Designing a minibinder against a DUF3299 domain-containing protein

The binder covers a surface made mostly of loops and a few strands, rich in aromatic and aliphatic side chains, on a DUF3299 domain-containing protein from Sphingobacteriaceae.

Target sequence: MGILICSITAKSQAQHNPNDKVSSFNWDIIDMVMFKKVNDTTVIPVYSESVQRFENRHFQLTGYMIPMKAGMKQTKFMISTLPINQCYFCGKNGNPIMVIVNAKSPVTFTFKTVTVDGILKLDNGNAFYLPPVYLNDAKLIEQ

The starting binder, 71 residues long: NEKYFSMKEMKEVWGDFLLYMYKEQLKEIKERYKTASEEEKKELEKFAEMLLQFSKFISPKAYKKFLKELR

This is the structural model for those sequences.
């Protein structure tokens, strides 16, 4: 019976499903952000006019939650085109795009996609540690 | 040097920091556990297991380095 239980771990390979990747026009806009290395621990974002025109406007993203706070209730989390239980290094589903969400109300963590609507903010500081793109004052959209 | 990178080239770096953040969350959970009710302890244990599982999925290489630095 232990061998059959180990066979169940083969289900983790099914989590590399290419259909899990989310794409959208708004994600394509976020993907246009570029970066410039200043030194070994400092990377600054470079925003084209095509990206900047969306700053301070309502911006909607559908994607997977990546928790940033301890516990199931998240007031700050990342939203991504790939779920965290995918292999980020293998590249089978492409590379993740990530945005930080500051939610108006706590959002319960889920493995399913969520849709959020917030105010797009383009941070100009060091992006070495965290993505520089934010959805602020964000609300979960039920669908 | 004026090289520009895309978001895909940043993923490993942000993954490393996410691992760091999960380590800090695990430390916070350990402290909260000391004074938690039995019901809260169960929730903290469940979330901690999830963070450990996520940490392995994010970066096995960075996870090993991170554990080494804890010693």
């Amino acid at each position: 019976m232990g061998i059959l239980i180990c066979s169940i771990t083969a289900k983790s390979q099914a989590q590399h499903n290419p259909n899990d990747k989310v794409s959208s026009f708004n994600w394509d806009i976020i993907d246009m952000v570029m970066f410039k290395k200043v030194n070994d621990t400092t990377v600054i974002p470079v925003y084209s006019e095509s990206v900047q025109r969306f700053e301070n406007r309502h911006f909607q993203l559908t994607g997977y939650m990546i928790p940033m706070k301890a516990g199931m209730k998240q007031t700050k989390f990342m939203i991504s085109t790939l779920p965290i239980n995918q292999c980020y290094f293998c590249g089978k589903n492409g590379n993740p795009i990530m945005v930080i969400v500051n939610a108006k109300s706590p959002v319960t963590f889920t493995f399913k996609t969520v849709t959020v609507d917030g105010i797009l903010k383009l941070d100009n500081g060091n992006a070495f540690y965290l993505p520089p793109v934010y959805l602020n004052d964000a609300k979960l959209i039920e669908q | 040097n004026e090289k520009y990178f895309s978001m895909k080239e940043m993923k490993e770096v942000w993954g490393d920091f996410l691992l760091y953040m999960y380590k800090e969350q695990l430390k916070e959970i350990k402290e909260r556990y000391k004074t938690a009710s039995e019901e809260e302890k169960k929730e903290l244990e469940k979330f901690a297991e999830m963070l450990l599982q996520f940490s392995k999925f994010i970066s096995p290489k960075a996870y090993k380095k991170f554990l080494k630095e804890l010693r």

The binder meets this surface mainly through its N-terminal loop and first two helices. Nothing here is measured in a lab: all structures and outcomes are computed predictions. Each mutant is made from, and compared with, the best design so far, the incumbent. Mutations always refer to the binder.

I58N, in helix 2, is predicted to leave binding about the same. Ile58 rests against the target's Ile84, whereas asparagine touches the target's Phe89 and hydrogen bonds to the backbone of Tyr88 and Phe89. The binder's Phe54 meanwhile loses the target's Pro67, Phe109 and Phe111, so the polar gains may be offset by nonpolar losses. The starting design stays.

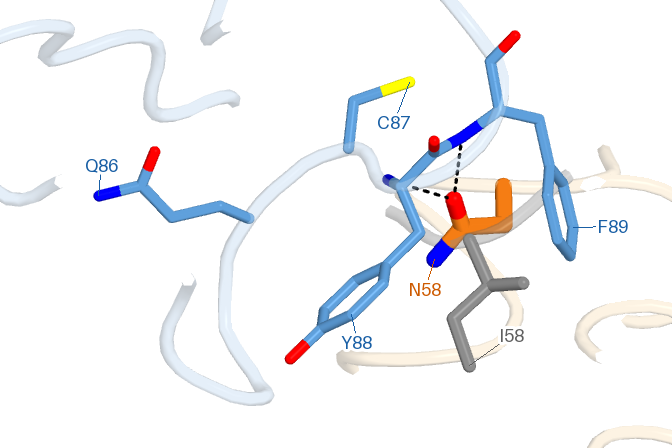
I58N with the old binder laid onto the new pose, showing the old side chain in gray, the new one in orange and target residues Gln86, Cys87, Tyr88 and Phe89 in blue. In every panel, a dashed line is a polar contact in that particular model; the text goes by what most predictions agree on, which may be fewer bonds.

With K11V, in helix 1, expected binding is essentially unchanged. Lysine hydrogen bonds to the target's Asn95 and touches Pro96. Valine gives up that bond, keeps Pro96 and adds the target's Phe89 and Met98. This looks like an even trade, and it is not adopted.

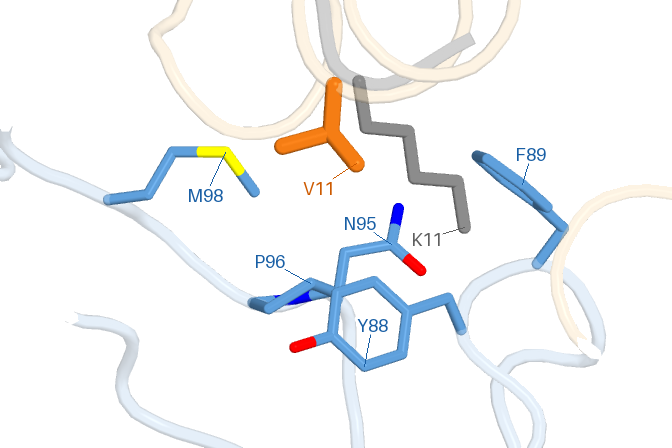
K11V beside the target's Phe89, Asn95, Pro96 and Met98.

F54I also makes no real difference to predicted binding and is set aside. In helix 2, the phenyl ring lies among the target's Pro67, Ile84, Phe109 and Phe111. Isoleucine reaches all but Phe111, which suggests that a smaller hydrophobic group can serve this patch.

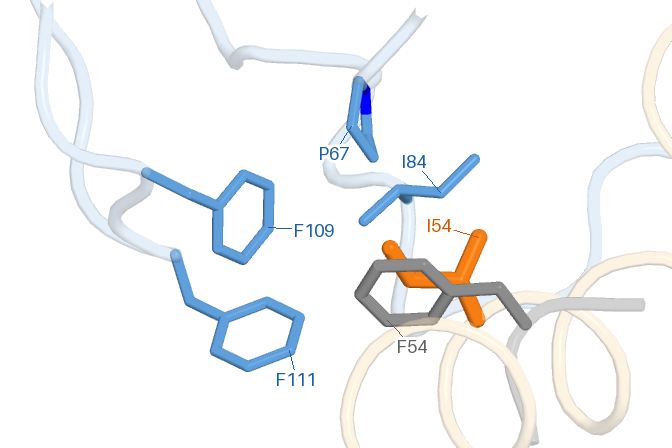
F54I among the target's Pro67, Ile84, Phe109 and Phe111.

The F17L mutant is expected to be a weaker binder. Phe17, in helix 1, lies against the target's Tyr129 and Leu130. Leucine keeps Leu130 and finds Met78 and Pro131, but loses Tyr129, as does the binder's Trp14. The binder's Tyr22 also lets go of the target's Pro67. A broad ring probably supports this aromatic cluster better, so phenylalanine stays.

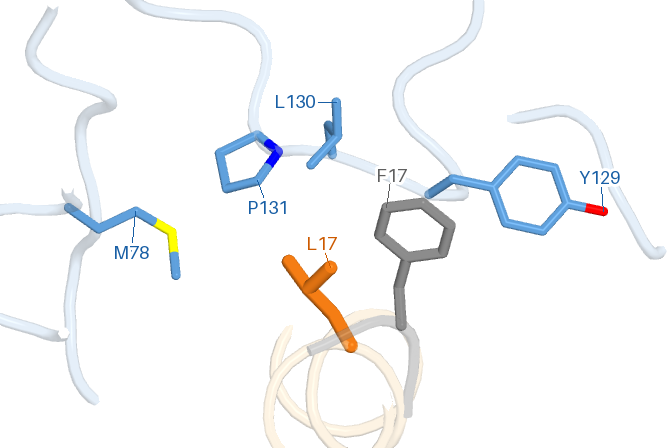
F17L with the target's Met78, Tyr129, Leu130 and Pro131.

L18S is predicted to impair binding severely. Leu18 sits in helix 1 against the target's Ile66. With serine, the binder cannot be placed reliably, so there are no new contacts to interpret. A small polar group presumably leaves this greasy spot poorly covered.

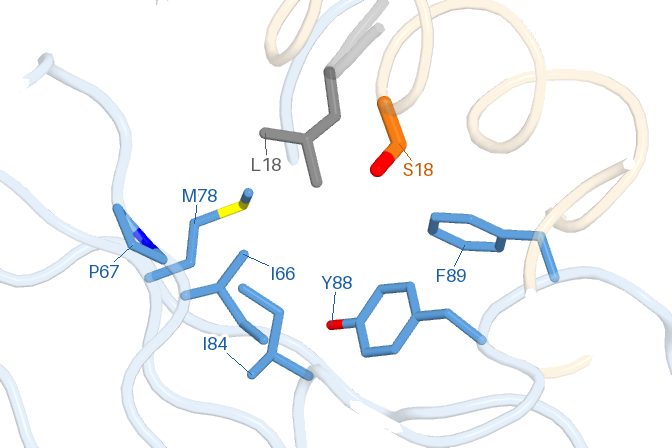
L18S near the target's Ile66, Pro67, Met78 and Phe89.

Combining L18F with S59W gives what is expected to be a weaker binder. Phe18 exchanges the target's Ile66 for Met78, Phe89 and Met98. Position 59, in the loop after helix 2, goes from no lasting contact to touching the target's Phe89, while the binder's Tyr22 loses its hold on Pro67. The added bulk may disturb the fit, but neither mutation can be blamed individually.

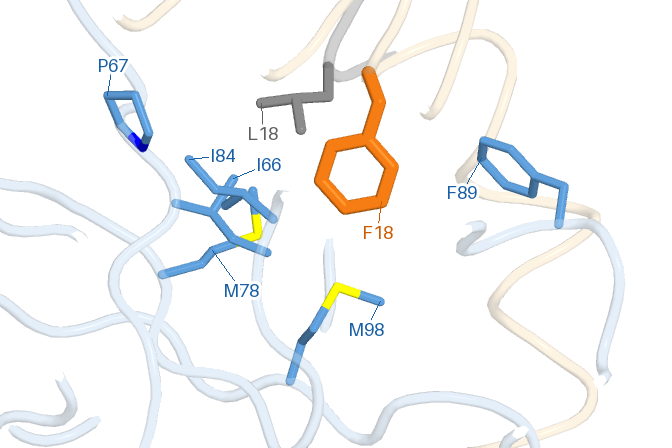
L18F with the target's Ile66, Met78, Phe89 and Met98.

M10Q together with Y22P, both in helix 1, is predicted to impair binding greatly. Met10 touches the target's Phe35 and Val43; glutamine keeps Val43, loses Phe35 and hydrogen bonds to the backbone of Phe128. Tyr22 leans on the target's Pro67 and bonds to its backbone, and proline does neither. Proline also tends to disrupt helices, making it a plausible culprit, though the pair does not isolate it.

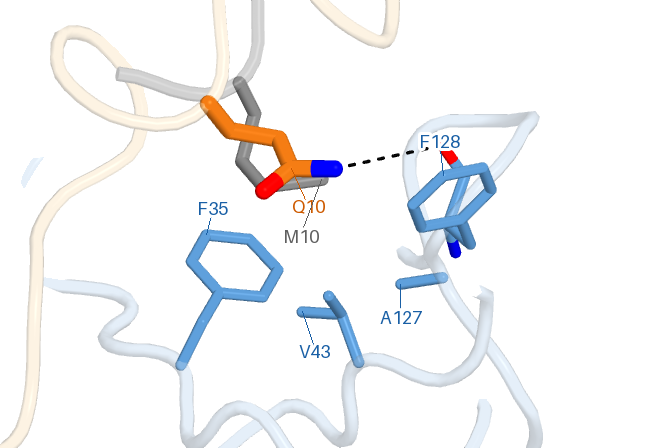
M10Q beside the target's Phe35, Val43, Ala127 and Phe128.

The mutant carrying W14F and P60F is expected to bind more weakly. Trp14, in helix 1, spans the target's Phe35, Met98 and the stretch from Tyr129 to Pro132, and hydrogen bonds to the backbone of Ala127. Phenylalanine, smaller and without the indole NH, loses Phe35, Pro132 and that bond. Position 60, in helix 3, stays clear of the target either way. The contacts point toward W14F, but P60F could affect the fold.

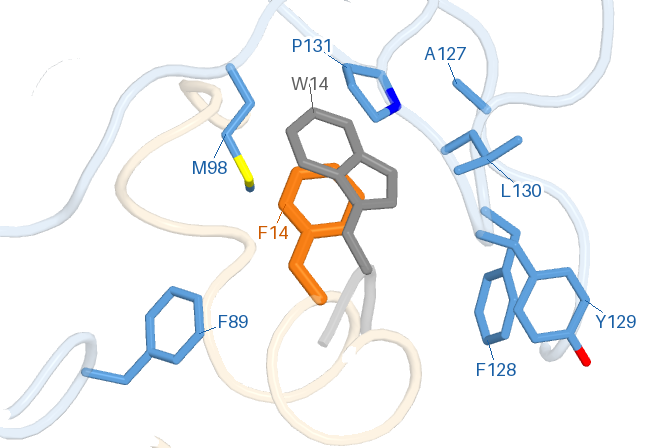
W14F among the target's Met98, Ala127, Tyr129, Leu130 and Pro131.

For F17L paired with L18E, the prediction is a much weaker binder. The pose shifts: Leu17 touches the target's Met78 and Leu130 without Tyr129, and Glu18 lies against Tyr88 instead of Ile66. The binder's Tyr22 and Phe54 both leave the target's Pro67. The drop exceeds that of F17L alone, suggesting that a carboxylate at position 18 adds its own cost.

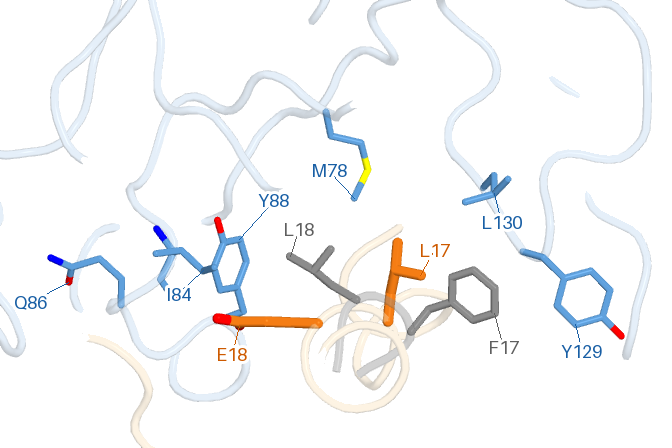
L18E and F17L, with the old binder laid onto the new pose, near the target's Met78, Tyr88, Tyr129 and Leu130.

M10G with R32M is predicted to impair binding. Glycine has no side chain to replace methionine's contacts with the target's Phe35 and Val43, and it generally destabilizes helices. Position 32, further along helix 1, only grazes the target's Ala70 as either residue. Losing Met10 is the likelier cause, although the two changes are not separated.

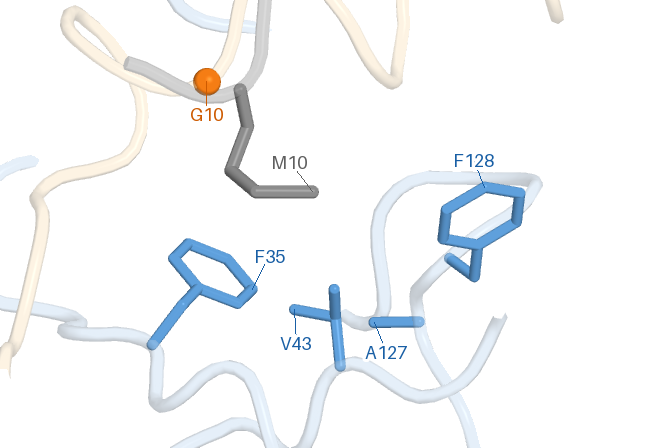
M10G beside the target's Phe35, Val43, Ala127 and Phe128.

S59T is expected to make a weaker binder. Neither serine nor threonine engages the target, but the binder's neighboring Phe57 and Ile58 lose the target's Asn85 and Ile84, respectively. The effect seems indirect, perhaps because a beta-branched side chain alters the loop.

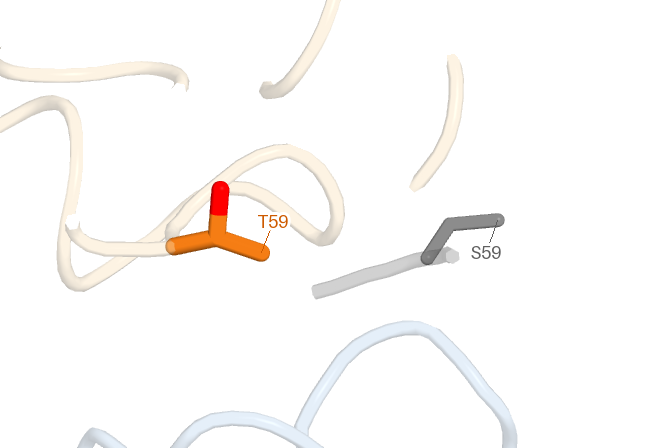
S59T, with the old binder laid onto the new pose and no target residue close enough to draw.

L18E on its own is predicted to impair binding sharply. The leucine that meets the target's Ile66 becomes a charged residue, and no trustworthy pose emerges. As with serine, a polar side chain seems ill suited to this nonpolar site, and burying a charge would be especially costly.

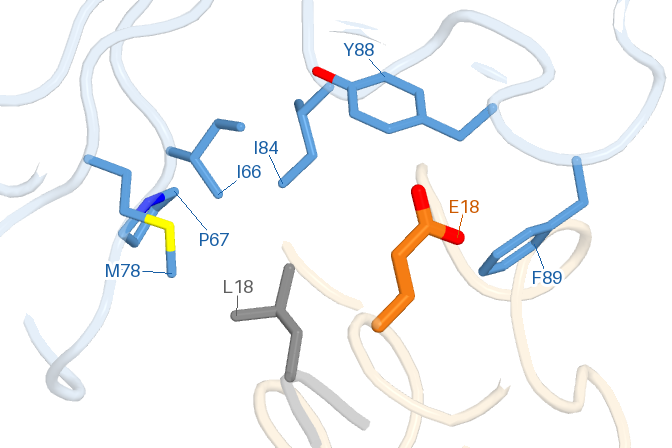
L18E near the target's Ile66, Pro67, Met78 and Phe89.

S59L leaves predicted binding roughly where it was. Like serine, leucine forms no persistent contact with the target. Since this larger residue is tolerated, size alone is unlikely to explain the threonine result. The starting design is still the incumbent.

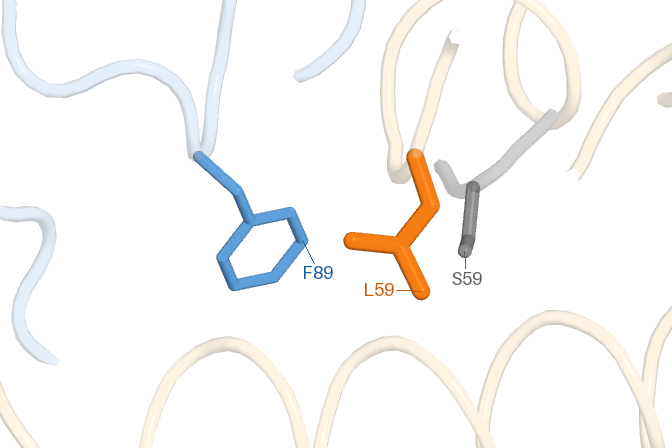
S59L with the target's Phe89.

The V13R mutant is expected to be a much stronger binder. In helix 1, both valine and arginine touch the target's Phe128. Elsewhere, the binder's Phe5 gains the target's Lys36 and Val43, and Leu18 moves from Ile66 to Met68. These contacts do not clearly explain so large a gain. Arginine might form a cation-pi interaction with the ring, and it favors helices more than valine does. This mutant becomes the incumbent.

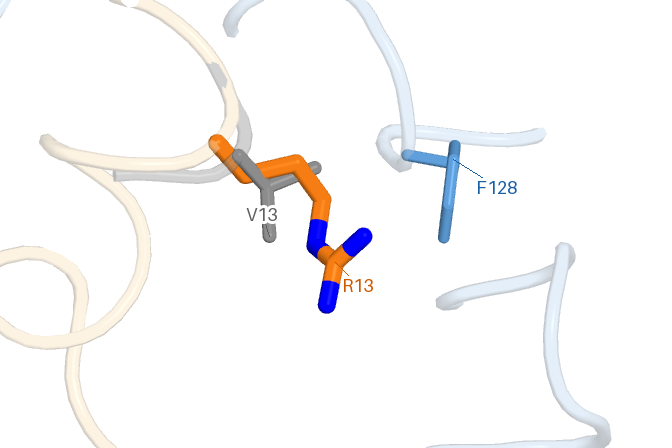
V13R next to the target's Phe128.

Adding K3L and Y63M is predicted to impair binding heavily. Position 3, in the N-terminal loop, only brushes the target around Phe35 and Lys36 as either residue. Tyr63, in helix 3, touches the target's Ala10, which methionine does not. Such modest contact changes leave the drop largely unexplained, and either mutation could be responsible. Neither is kept.

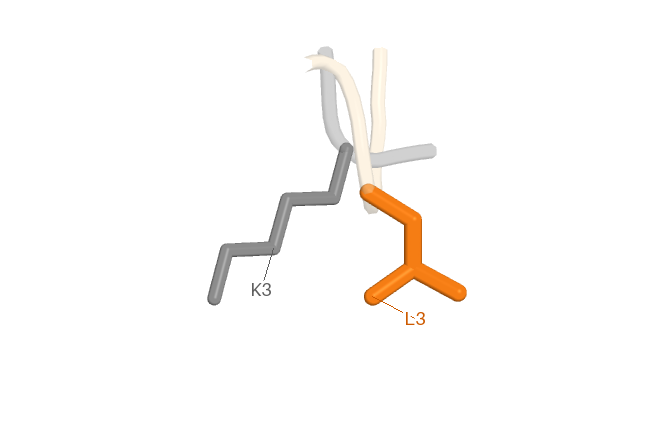
K3L, with no target residue near enough to be shown.

F5L with K11A, also built on V13R, is predicted to improve binding. Leu5 keeps the backbone-to-backbone hydrogen bond with the target's Phe35 but sheds the ring's contacts with Phe35, Lys36, Lys37 and Val43. Ala11 keeps the target's Pro96, losing Phe89 and the bond to Asn95. The binder's Tyr4 and Met7 gain the target's Val46 and Val33, respectively. Smaller side chains may let this end settle better, but neither mutation can take the credit alone. Both are carried forward.

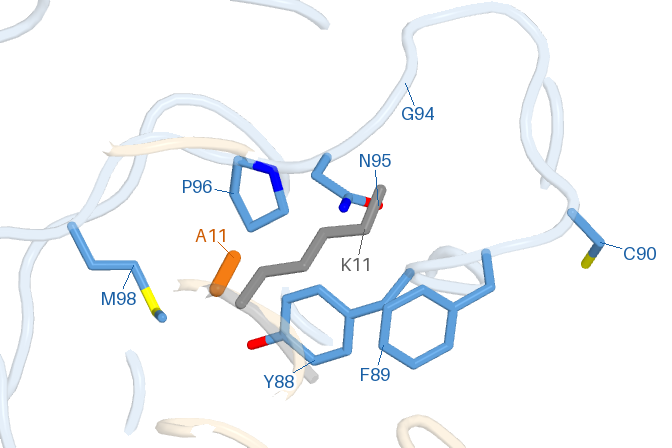
K11A beside the target's Phe89, Asn95, Pro96 and Met98.

The best design overall carries F5L, K11A and V13R. It has a confidently modelled interface and is expected to be a far stronger binder than the starting design.

Final sequence: NEKYLSMKEMAERWGDFLLYMYKEQLKEIKERYKTASEEEKKELEKFAEMLLQFSKFISPKAYKKFLKELR

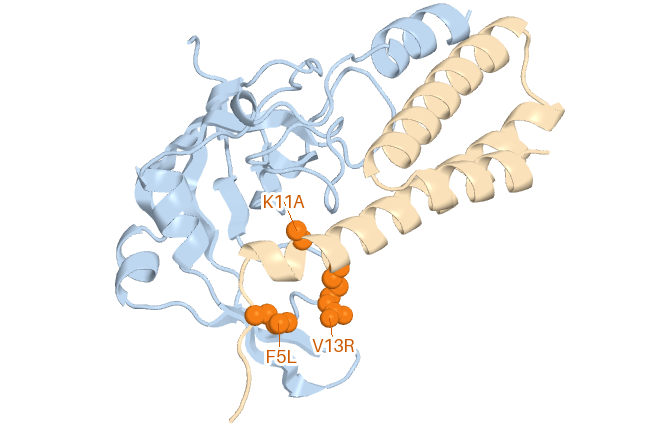
The whole final complex, with the target pale blue, the binder pale orange and the side chains that differ from the start as orange spheres.

For this target, the predictions favor a largely hydrophobic face on helix 1. Keep leucine at binder position 18, near the target's Ile66 and Met68, and phenylalanine at 17, against Tyr129 and Leu130. Arginine at 13, beside the target's Phe128, is the clearest single gain. The binder's Trp14, Met10 and Tyr22 also look worth keeping, for their contacts with the target's Tyr129 to Pro132 loop, Phe35 and Pro67 respectively, though they are only changed in paired mutants.

Position 5 pairs with the target's Phe35 through its backbone and does not seem to need a ring, while position 11 can be small and nonpolar. Helix 2 appears more forgiving, accepting phenylalanine or isoleucine at 54 and isoleucine or asparagine at 58. The predictions argue against serine or glutamate at 18, leucine at 17 and threonine at 59. They also suggest caution with proline or glycine in helix 1, and with changing Lys3 and Tyr63 together.